# A nanobody against the multifunctional methyltransferase subunit TRM112-like protein

Target, the nematode TRM112-like protein: MKLLVHNFLSSKFLKGVLNGYPLKLVATKVTRQETDFQPAFLVRMVPRLDWAALRMATQSVVPDLVLPEALPDQWESDEPFLRSIHRALMETEIEEGVLQCPETGREFTISEGIPNMLAREDELA

Starting nanobody, numbered sequentially: QVQLQESGGGLVQAGGSLRLSCAASGTTSGIIYTGWYRQAPGKERELVAGISRFGNTKYADSVKGRFTISRDNAKNTVYLQMNSLKPEDTAVYYCAVETLDFLTGELGPDYWGQGTQVTVSS

Structure prediction before any mutation:
Amino acid sequence: MKLLVHNFLSSKFLKGVLNGYPLKLVATKVTRQETDFQPAFLVRMVPRLDWAALRMATQSVVPDLVLPEALPDQWESDEPFLRSIHRALMETEIEEGVLQCPETGREFTISEGIPNMLAREDELA
Amino acid sequence: QVQLQESGGGLVQAGGSLRLSCAASGTTSGIIYTGWYRQAPGKERELVAGISRFGNTKYADSVKGRFTISRDNAKNTVYLQMNSLKPEDTAVYYCAVETLDFLTGELGPDYWGQGTQVTVSS
């Protein structure tokens, strides 16, 4: 699972869950997989993200990478900054771990990089 | 499979106001970004305003301070409030969405509305 995918996941489909976002990420195996740097994609994608959720997830699974609390001025042309985002969003792979609903504690397993977001019929809202 | 229906277009005098609505139906849970675009005769389609799932907004420089994008999640509807309208704002206005189903290296709208005409007379 990439941090890009984590940023858009929620447990809101569950009964009794108001927001279900962000999911708490507990990674047990994390790898780095190099991908082509695409700054135009990043400039377009970053405004679509929840930045605070990305910062928290990055701090948890890429602790040597520090993202700033707010987007810096002229970040769209700041290549070192865009490369930091690229590493977090696109090159970080959560191979094994758990996603947890922040409201109920319901867990979803990540296995072989795939989050299992399936729920029983009686759990659905 | 998202369907978009624009409404609220029409003829208005310069300095007037209009509110456009974009109602989304179908599999709307995957929408990450909604944009209002416009195309004047002989011009390319341009982004006017956009809103992310998380409420982050963006405006074209030509409309900043005059137009406001907003979202009503309960109605699956995105609005464009257009104030202080100018003849240069005359165009067909399109609603479009980006979804999770098409996260690729080429971000762009996955679904488009049919458009609504806005005409600003002097």

All structures and changes in binding described here are computational predictions, not experimental observations.

## The CDR loops around target F8 and R48

Trial 1 made the CDR3 changes E98Y and L100A, and was predicted to be very harmful. In the parent sequence, E98 formed salt bridges with the target's helical R44 and R48, while L100 packed against target F8. The variant had no reliable binding pose, perhaps because tyrosine lacks the charge and alanine the reach for those contacts.

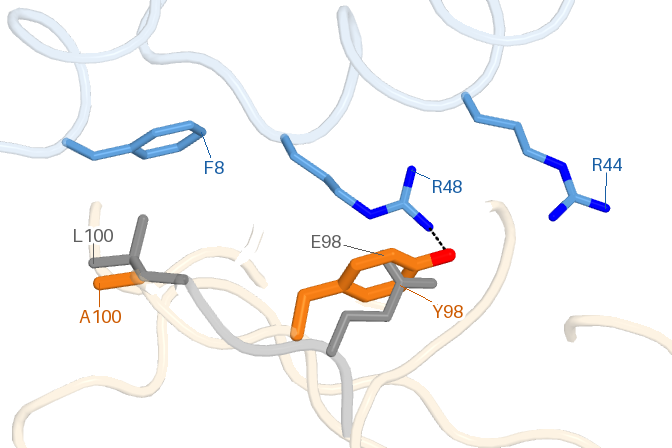
E98Y and L100A beside target F8, R44 and R48, with old side chains gray, new ones orange and target residues blue. Only one of the repeated predictions is pictured each time, with dashes for its possible hydrogen bonds; some don't hold up in repeat predictions, and the text doesn't count them.

Trial 2 combined S52P and F54M in CDR2, and was expected to hurt badly. Binder S52 had rested against target R48, and binder F54 among target F8, Y21, R48, L49 and D50. No convincing complex emerged. Proline may have distorted the loop, though its effect could not be separated from methionine's.

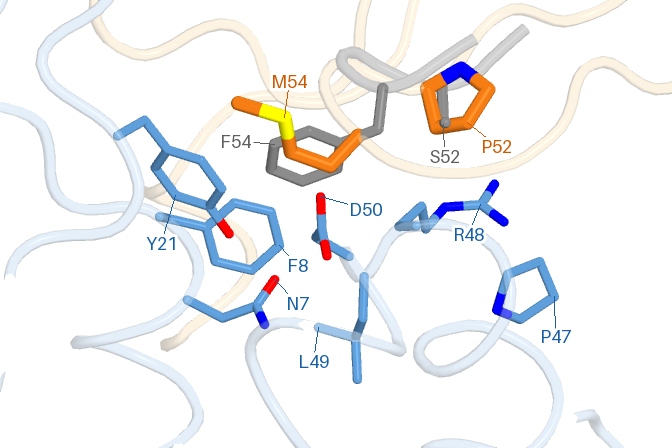
F54M and S52P near target F8, Y21 and P47 to D50.

In trial 3, F54W with L100K underperformed severely in silico. Both original side chains had touched target F8, and the variant could not be placed with confidence. Tryptophan may have been too bulky, or lysine's charge unwelcome against an aromatic ring.

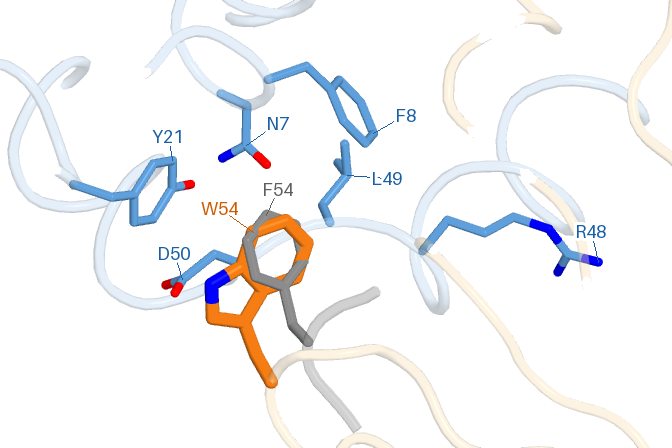
F54W near target F8, Y21, R48, L49 and D50.

Trial 4 paired Y33L in CDR1 with T104P in CDR3, and was predicted to be strongly harmful. Binder Y33 had packed on target R48, whereas binder T104 only grazed target F41. With no dependable pose, the cause stayed open, although proline can reshape a loop even from a peripheral position.

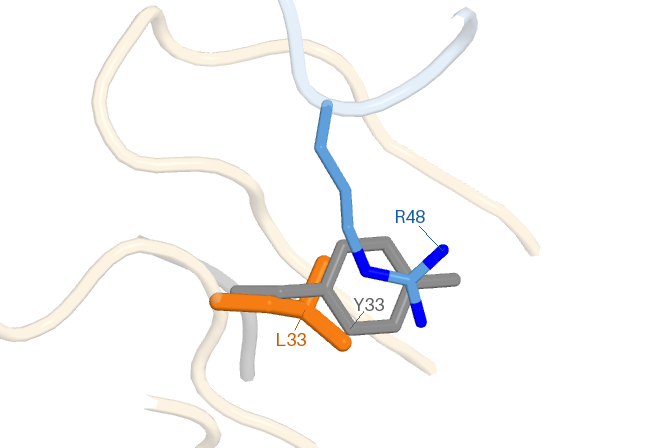
Y33L beside target R48.

Trial 5 introduced I32L, Y33W, S52Y and N56G, together expected to hurt greatly. Binder I32 had lain against target F8, and binder N56 had hydrogen-bonded to the backbone of target P47 and L49. The binding mode became uncertain. Enlarging both binder Y33 and S52 might have crowded their shared partner, target R48.

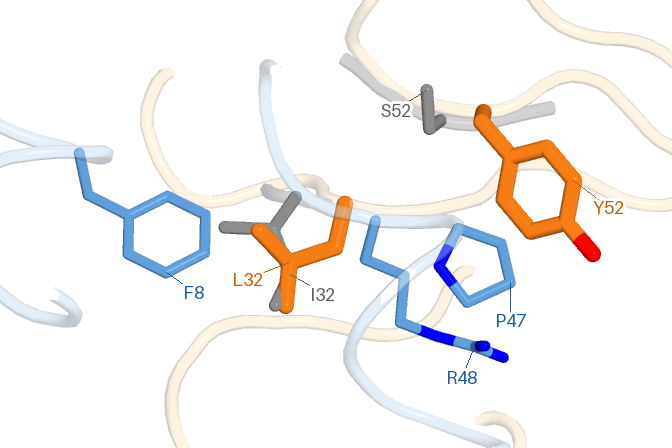
S52Y and I32L near target F8, P47 and R48.

For trial 6, the changes were S52H, F54N, L100D and G108S, and the variant fell far below the parent sequence in silico. Binder G108 had only brushed target R44, but the others replaced packing residues, including those on target F8, with larger or more polar groups. That may explain why no credible pose was found.

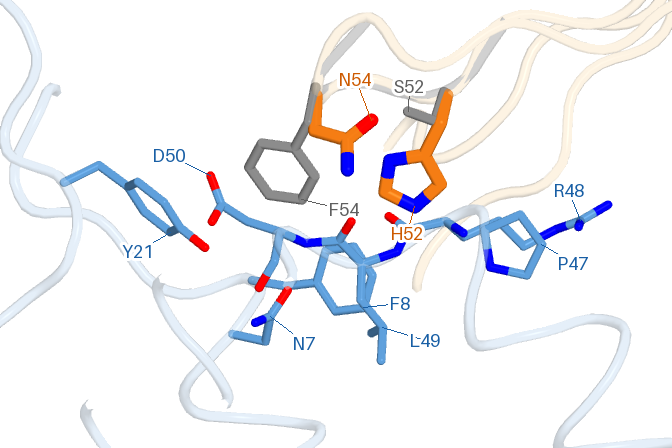
F54N and S52H laid onto the earlier design's pose, near target F8, Y21 and P47 to D50.

## Target D50 and the CDR3 contact surface

Trial 7 brought together F54R, F102L, L103A and G105A, and was predicted to be helpful. Binder R54 gave up phenylalanine's broad packing but kept contact with target D50, adding a salt bridge. In CDR3, L102 now brushed target V5, F8 and L9, where F102 had made no steady contact. Binder A103 lost leucine's faint touch on target M45, and binder A105 lay lightly against target K2, L4, V5 and M90 instead of Q38 and F41.

The pose shifted as well. Binder I32 gained packing on target M45, binder R53 on target F8, and binder L100 on target L4, while binder N56 lost its hydrogen bonds to the target backbone. No single change could be credited, and all four entered the parent sequence.

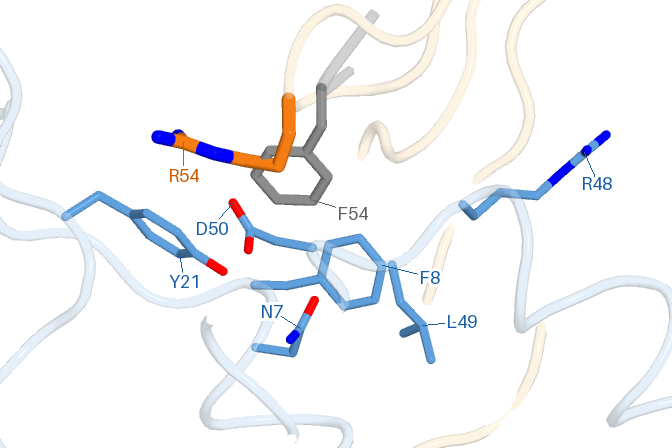
F54R near target F8, Y21, R48, L49 and D50.

Trial 8 tested R54T, E98F, L100V and L102F, which were expected to hurt substantially. No trustworthy pose remained. The changes removed the charges that paired with target D50, R44 and R48, shortened the side chain on target L4 and F8, and restored a ring at binder position 102. Lost charge pairing was a plausible contributor.

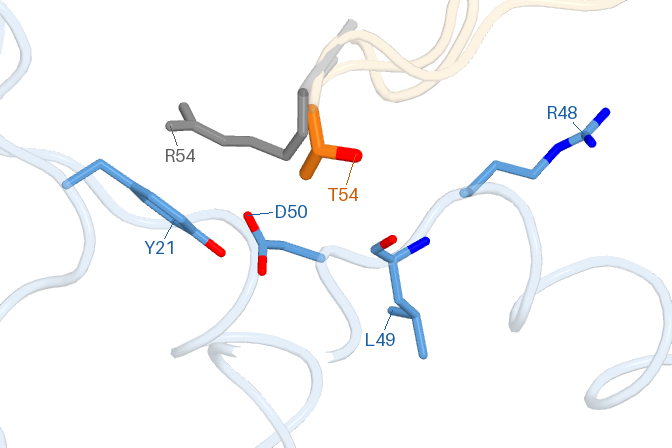
R54T laid onto the earlier design's pose, near target Y21, R48, L49 and D50.

With Y33F and L107T, trial 9 underperformed by a wide margin in silico. Binder L107 had packed against the target's helical F41, R44 and M45, a largely greasy patch that a short, polar threonine would probably cover poorly. Still, the variant lacked a reliable pose, so losing the hydroxyl of binder Y33, beside target R48, could also have mattered.

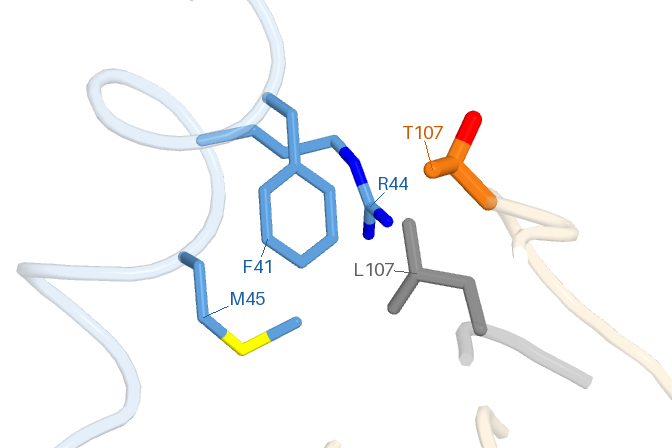
L107T beside target F41, R44 and M45.

## The charged residues and their neighbors

Trial 10, R54K with D110S, was predicted to be harmful. Binder K54 still packed on target D50 but formed no salt bridge, and binder S110 lost aspartate's salt bridge to target R44. Binder N56 regained a hydrogen bond to the backbone of target P47, apparently too little to compensate.

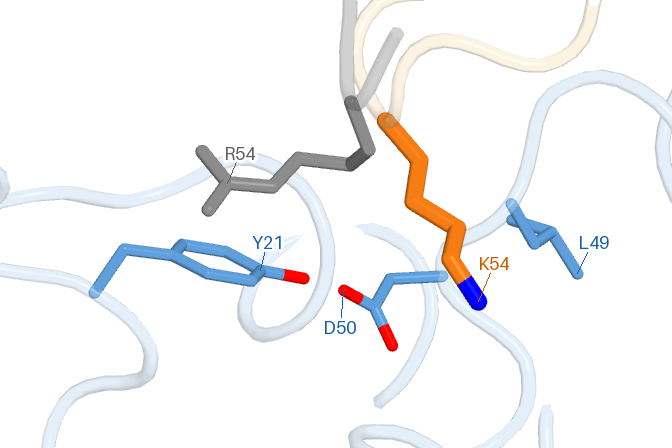
R54K near target Y21, L49 and D50.

The changes in trial 11, Y33L, R53Q, N56Y and D110L, were predicted to be harmless, but brought no gain and were not kept. Binder L33 still packed on target R48, and binder Y56 settled against target P47. Binder Q53 lost arginine's packing and backbone hydrogen bond at target F8, and binder L110 lost the salt bridge to target R44.

Elsewhere, the backbone of binder N73 hydrogen-bonded to target K12, binder K58 approached the like-charged target R48, and binder L107 left target R44. Gains and losses may have canceled.

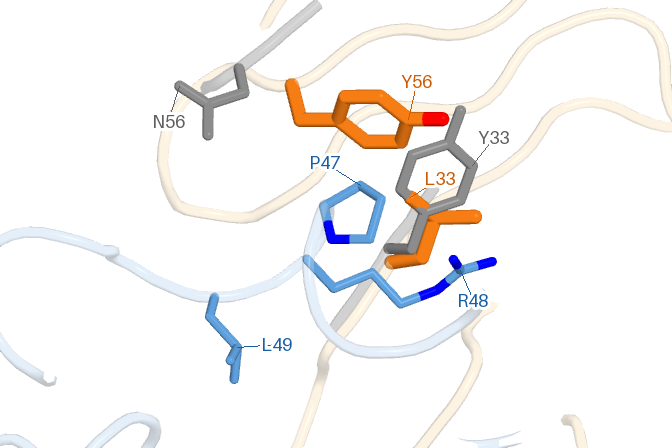
N56Y and Y33L near target P47, R48 and L49.

Trial 12 combined Y33R with E98D and was expected to hurt severely. The variant had no well-defined pose. Arginine would put a positive charge beside target R48, while aspartate, although still acidic, might be too short to reach target R44 and R48 as glutamate had.

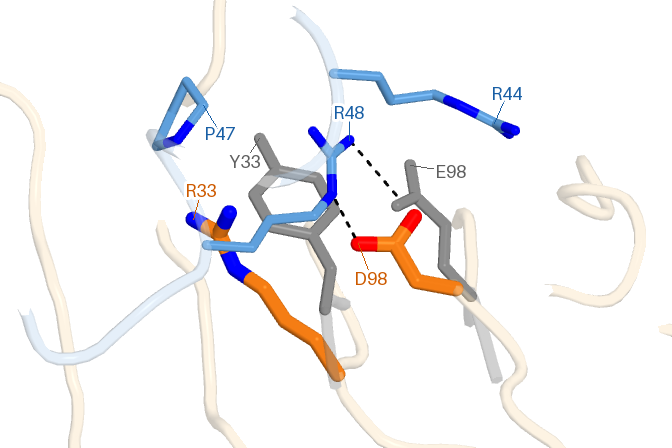
E98D and Y33R near target R44, P47 and R48.

In trial 13, Y33W and D110S performed about as well as the parent sequence in silico, and were not retained. Binder W33 kept the packing on target R48, binder S110 only grazed target R44, and binder N56 hydrogen-bonded to the backbone of target L49. The salt bridge from binder D110 thus looked dispensable, which pointed to R54K as the likelier problem in trial 10.

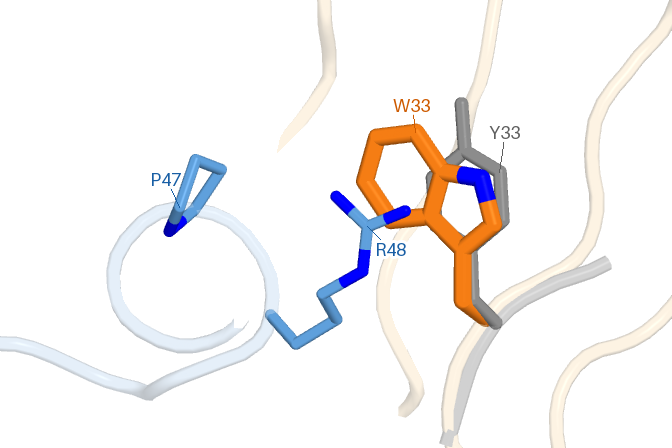
Y33W beside target P47 and R48.

## The hydrophobic surfaces around target F8

Trial 14 made the CDR3 changes L102I and A105V, and was predicted to be harmful. Light touches became real packing, with binder I102 on target V5 and F8, and binder V105 on target K2, L4 and M90. Binder N56 also gained a hydrogen bond to the backbone of target L49. These contacts did not explain the decline; possibly the beta-branched side chains strained the loop.

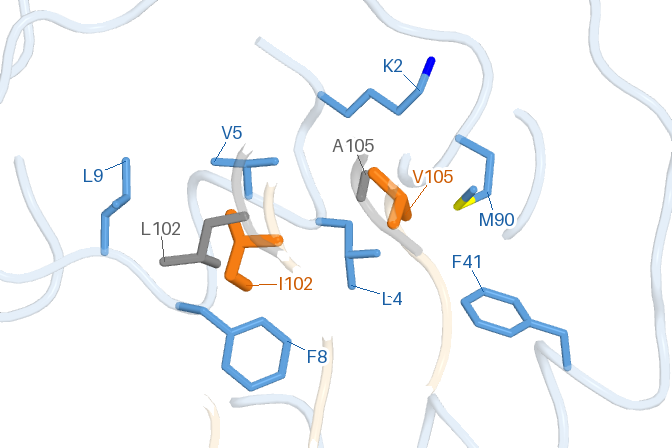
A105V and L102I near target K2, L4, V5, F8, L9, F41 and M90.

Trial 15 paired Y33L with R54F and outperformed the parent sequence in silico. Binder L33 made only light contact with target R48. The restored binder F54 traded the salt bridge to target D50 for packing across target F8, Y21, L49 and D50. Both changes were carried forward. The result suggested that hydrophobic coverage could replace the charge pair, and that trial 7's gain may have owed much to CDR3.

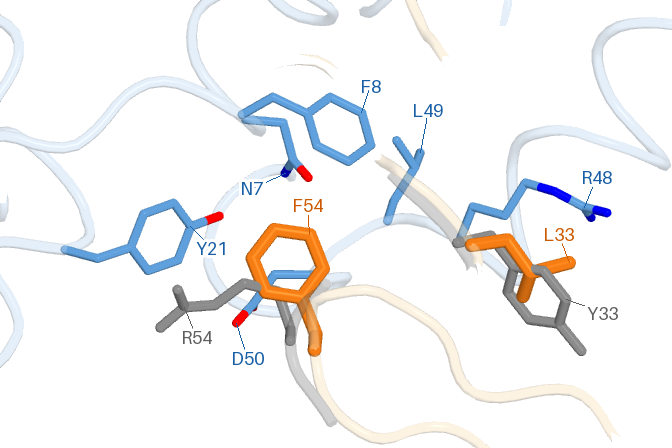
R54F and Y33L near target F8, Y21, R48, L49 and D50.

Trial 16 introduced I32S and F54I, which were expected to help. Binder I32 had packed on target F8, M45 and R48; serine kept the F8 contact and hydrogen-bonded to R48. Binder I54 packed on target R48, L49 and D50, leaving F8 and Y21.

Next to it, binder R53 exchanged its hydrogen bond to the backbone of target F8 for bonds to target N7, both side chain and backbone, and to the backbone of target R48. Binder L107 lost its packing on target M45. The smaller side chains may have made room for this polar network, and both were kept.

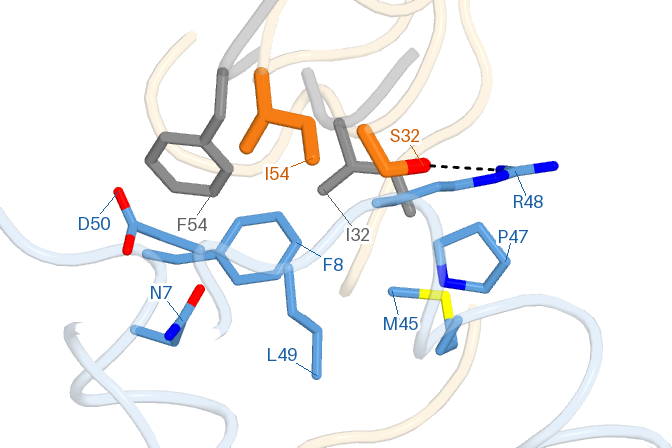
F54I and I32S near target N7, F8, M45 and P47 to D50.

## What the target wants from a binder

The best design came from trial 16 and carried I32S, Y33L, F54I, F102L, L103A and G105A. It far outperformed the starting nanobody in silico, with a confidently predicted interface.

Final sequence: QVQLQESGGGLVQAGGSLRLSCAASGTTSGISLTGWYRQAPGKERELVAGISRIGNTKYADSVKGRFTISRDNAKNTVYLQMNSLKPEDTAVYYCAVETLDLATAELGPDYWGQGTQVTVSS

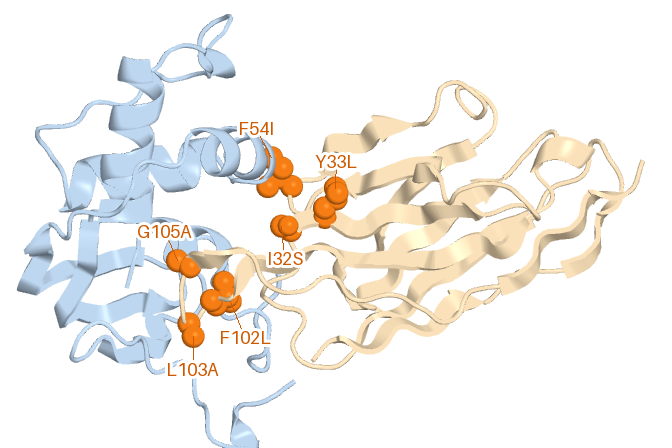
The final complex, with the target pale blue, the binder pale orange and side chains that differ from the start as orange spheres.

The predictions favored a binder built around target F8 and R48. In CDR3, that meant glutamate at 98 to pair with target R44 and R48, and leucines at 100, 102 and 107 to cover target L4, F8 and F41. In CDR1 and CDR2, it meant serine at 32 to hydrogen-bond to target R48, leucine at 33 and a small serine at 52 to pack against it, and arginine at 53 to engage target N7, F8 and R48. Binder position 54 did best with isoleucine against target R48, L49 and D50, although phenylalanine and arginine also served. Binder N56 added a hydrogen bond to the backbone of target P47, while the charge at binder 110 appeared optional.

The predictions argued against replacing binder S52, E98 or L100, since every variant that did so lost its pose. They also disfavored arginine at binder 33, proline at 104, threonine at 107, and isoleucine at 102 together with valine at 105. Every trial combined several changes, so these preferences remain inferences about individual positions.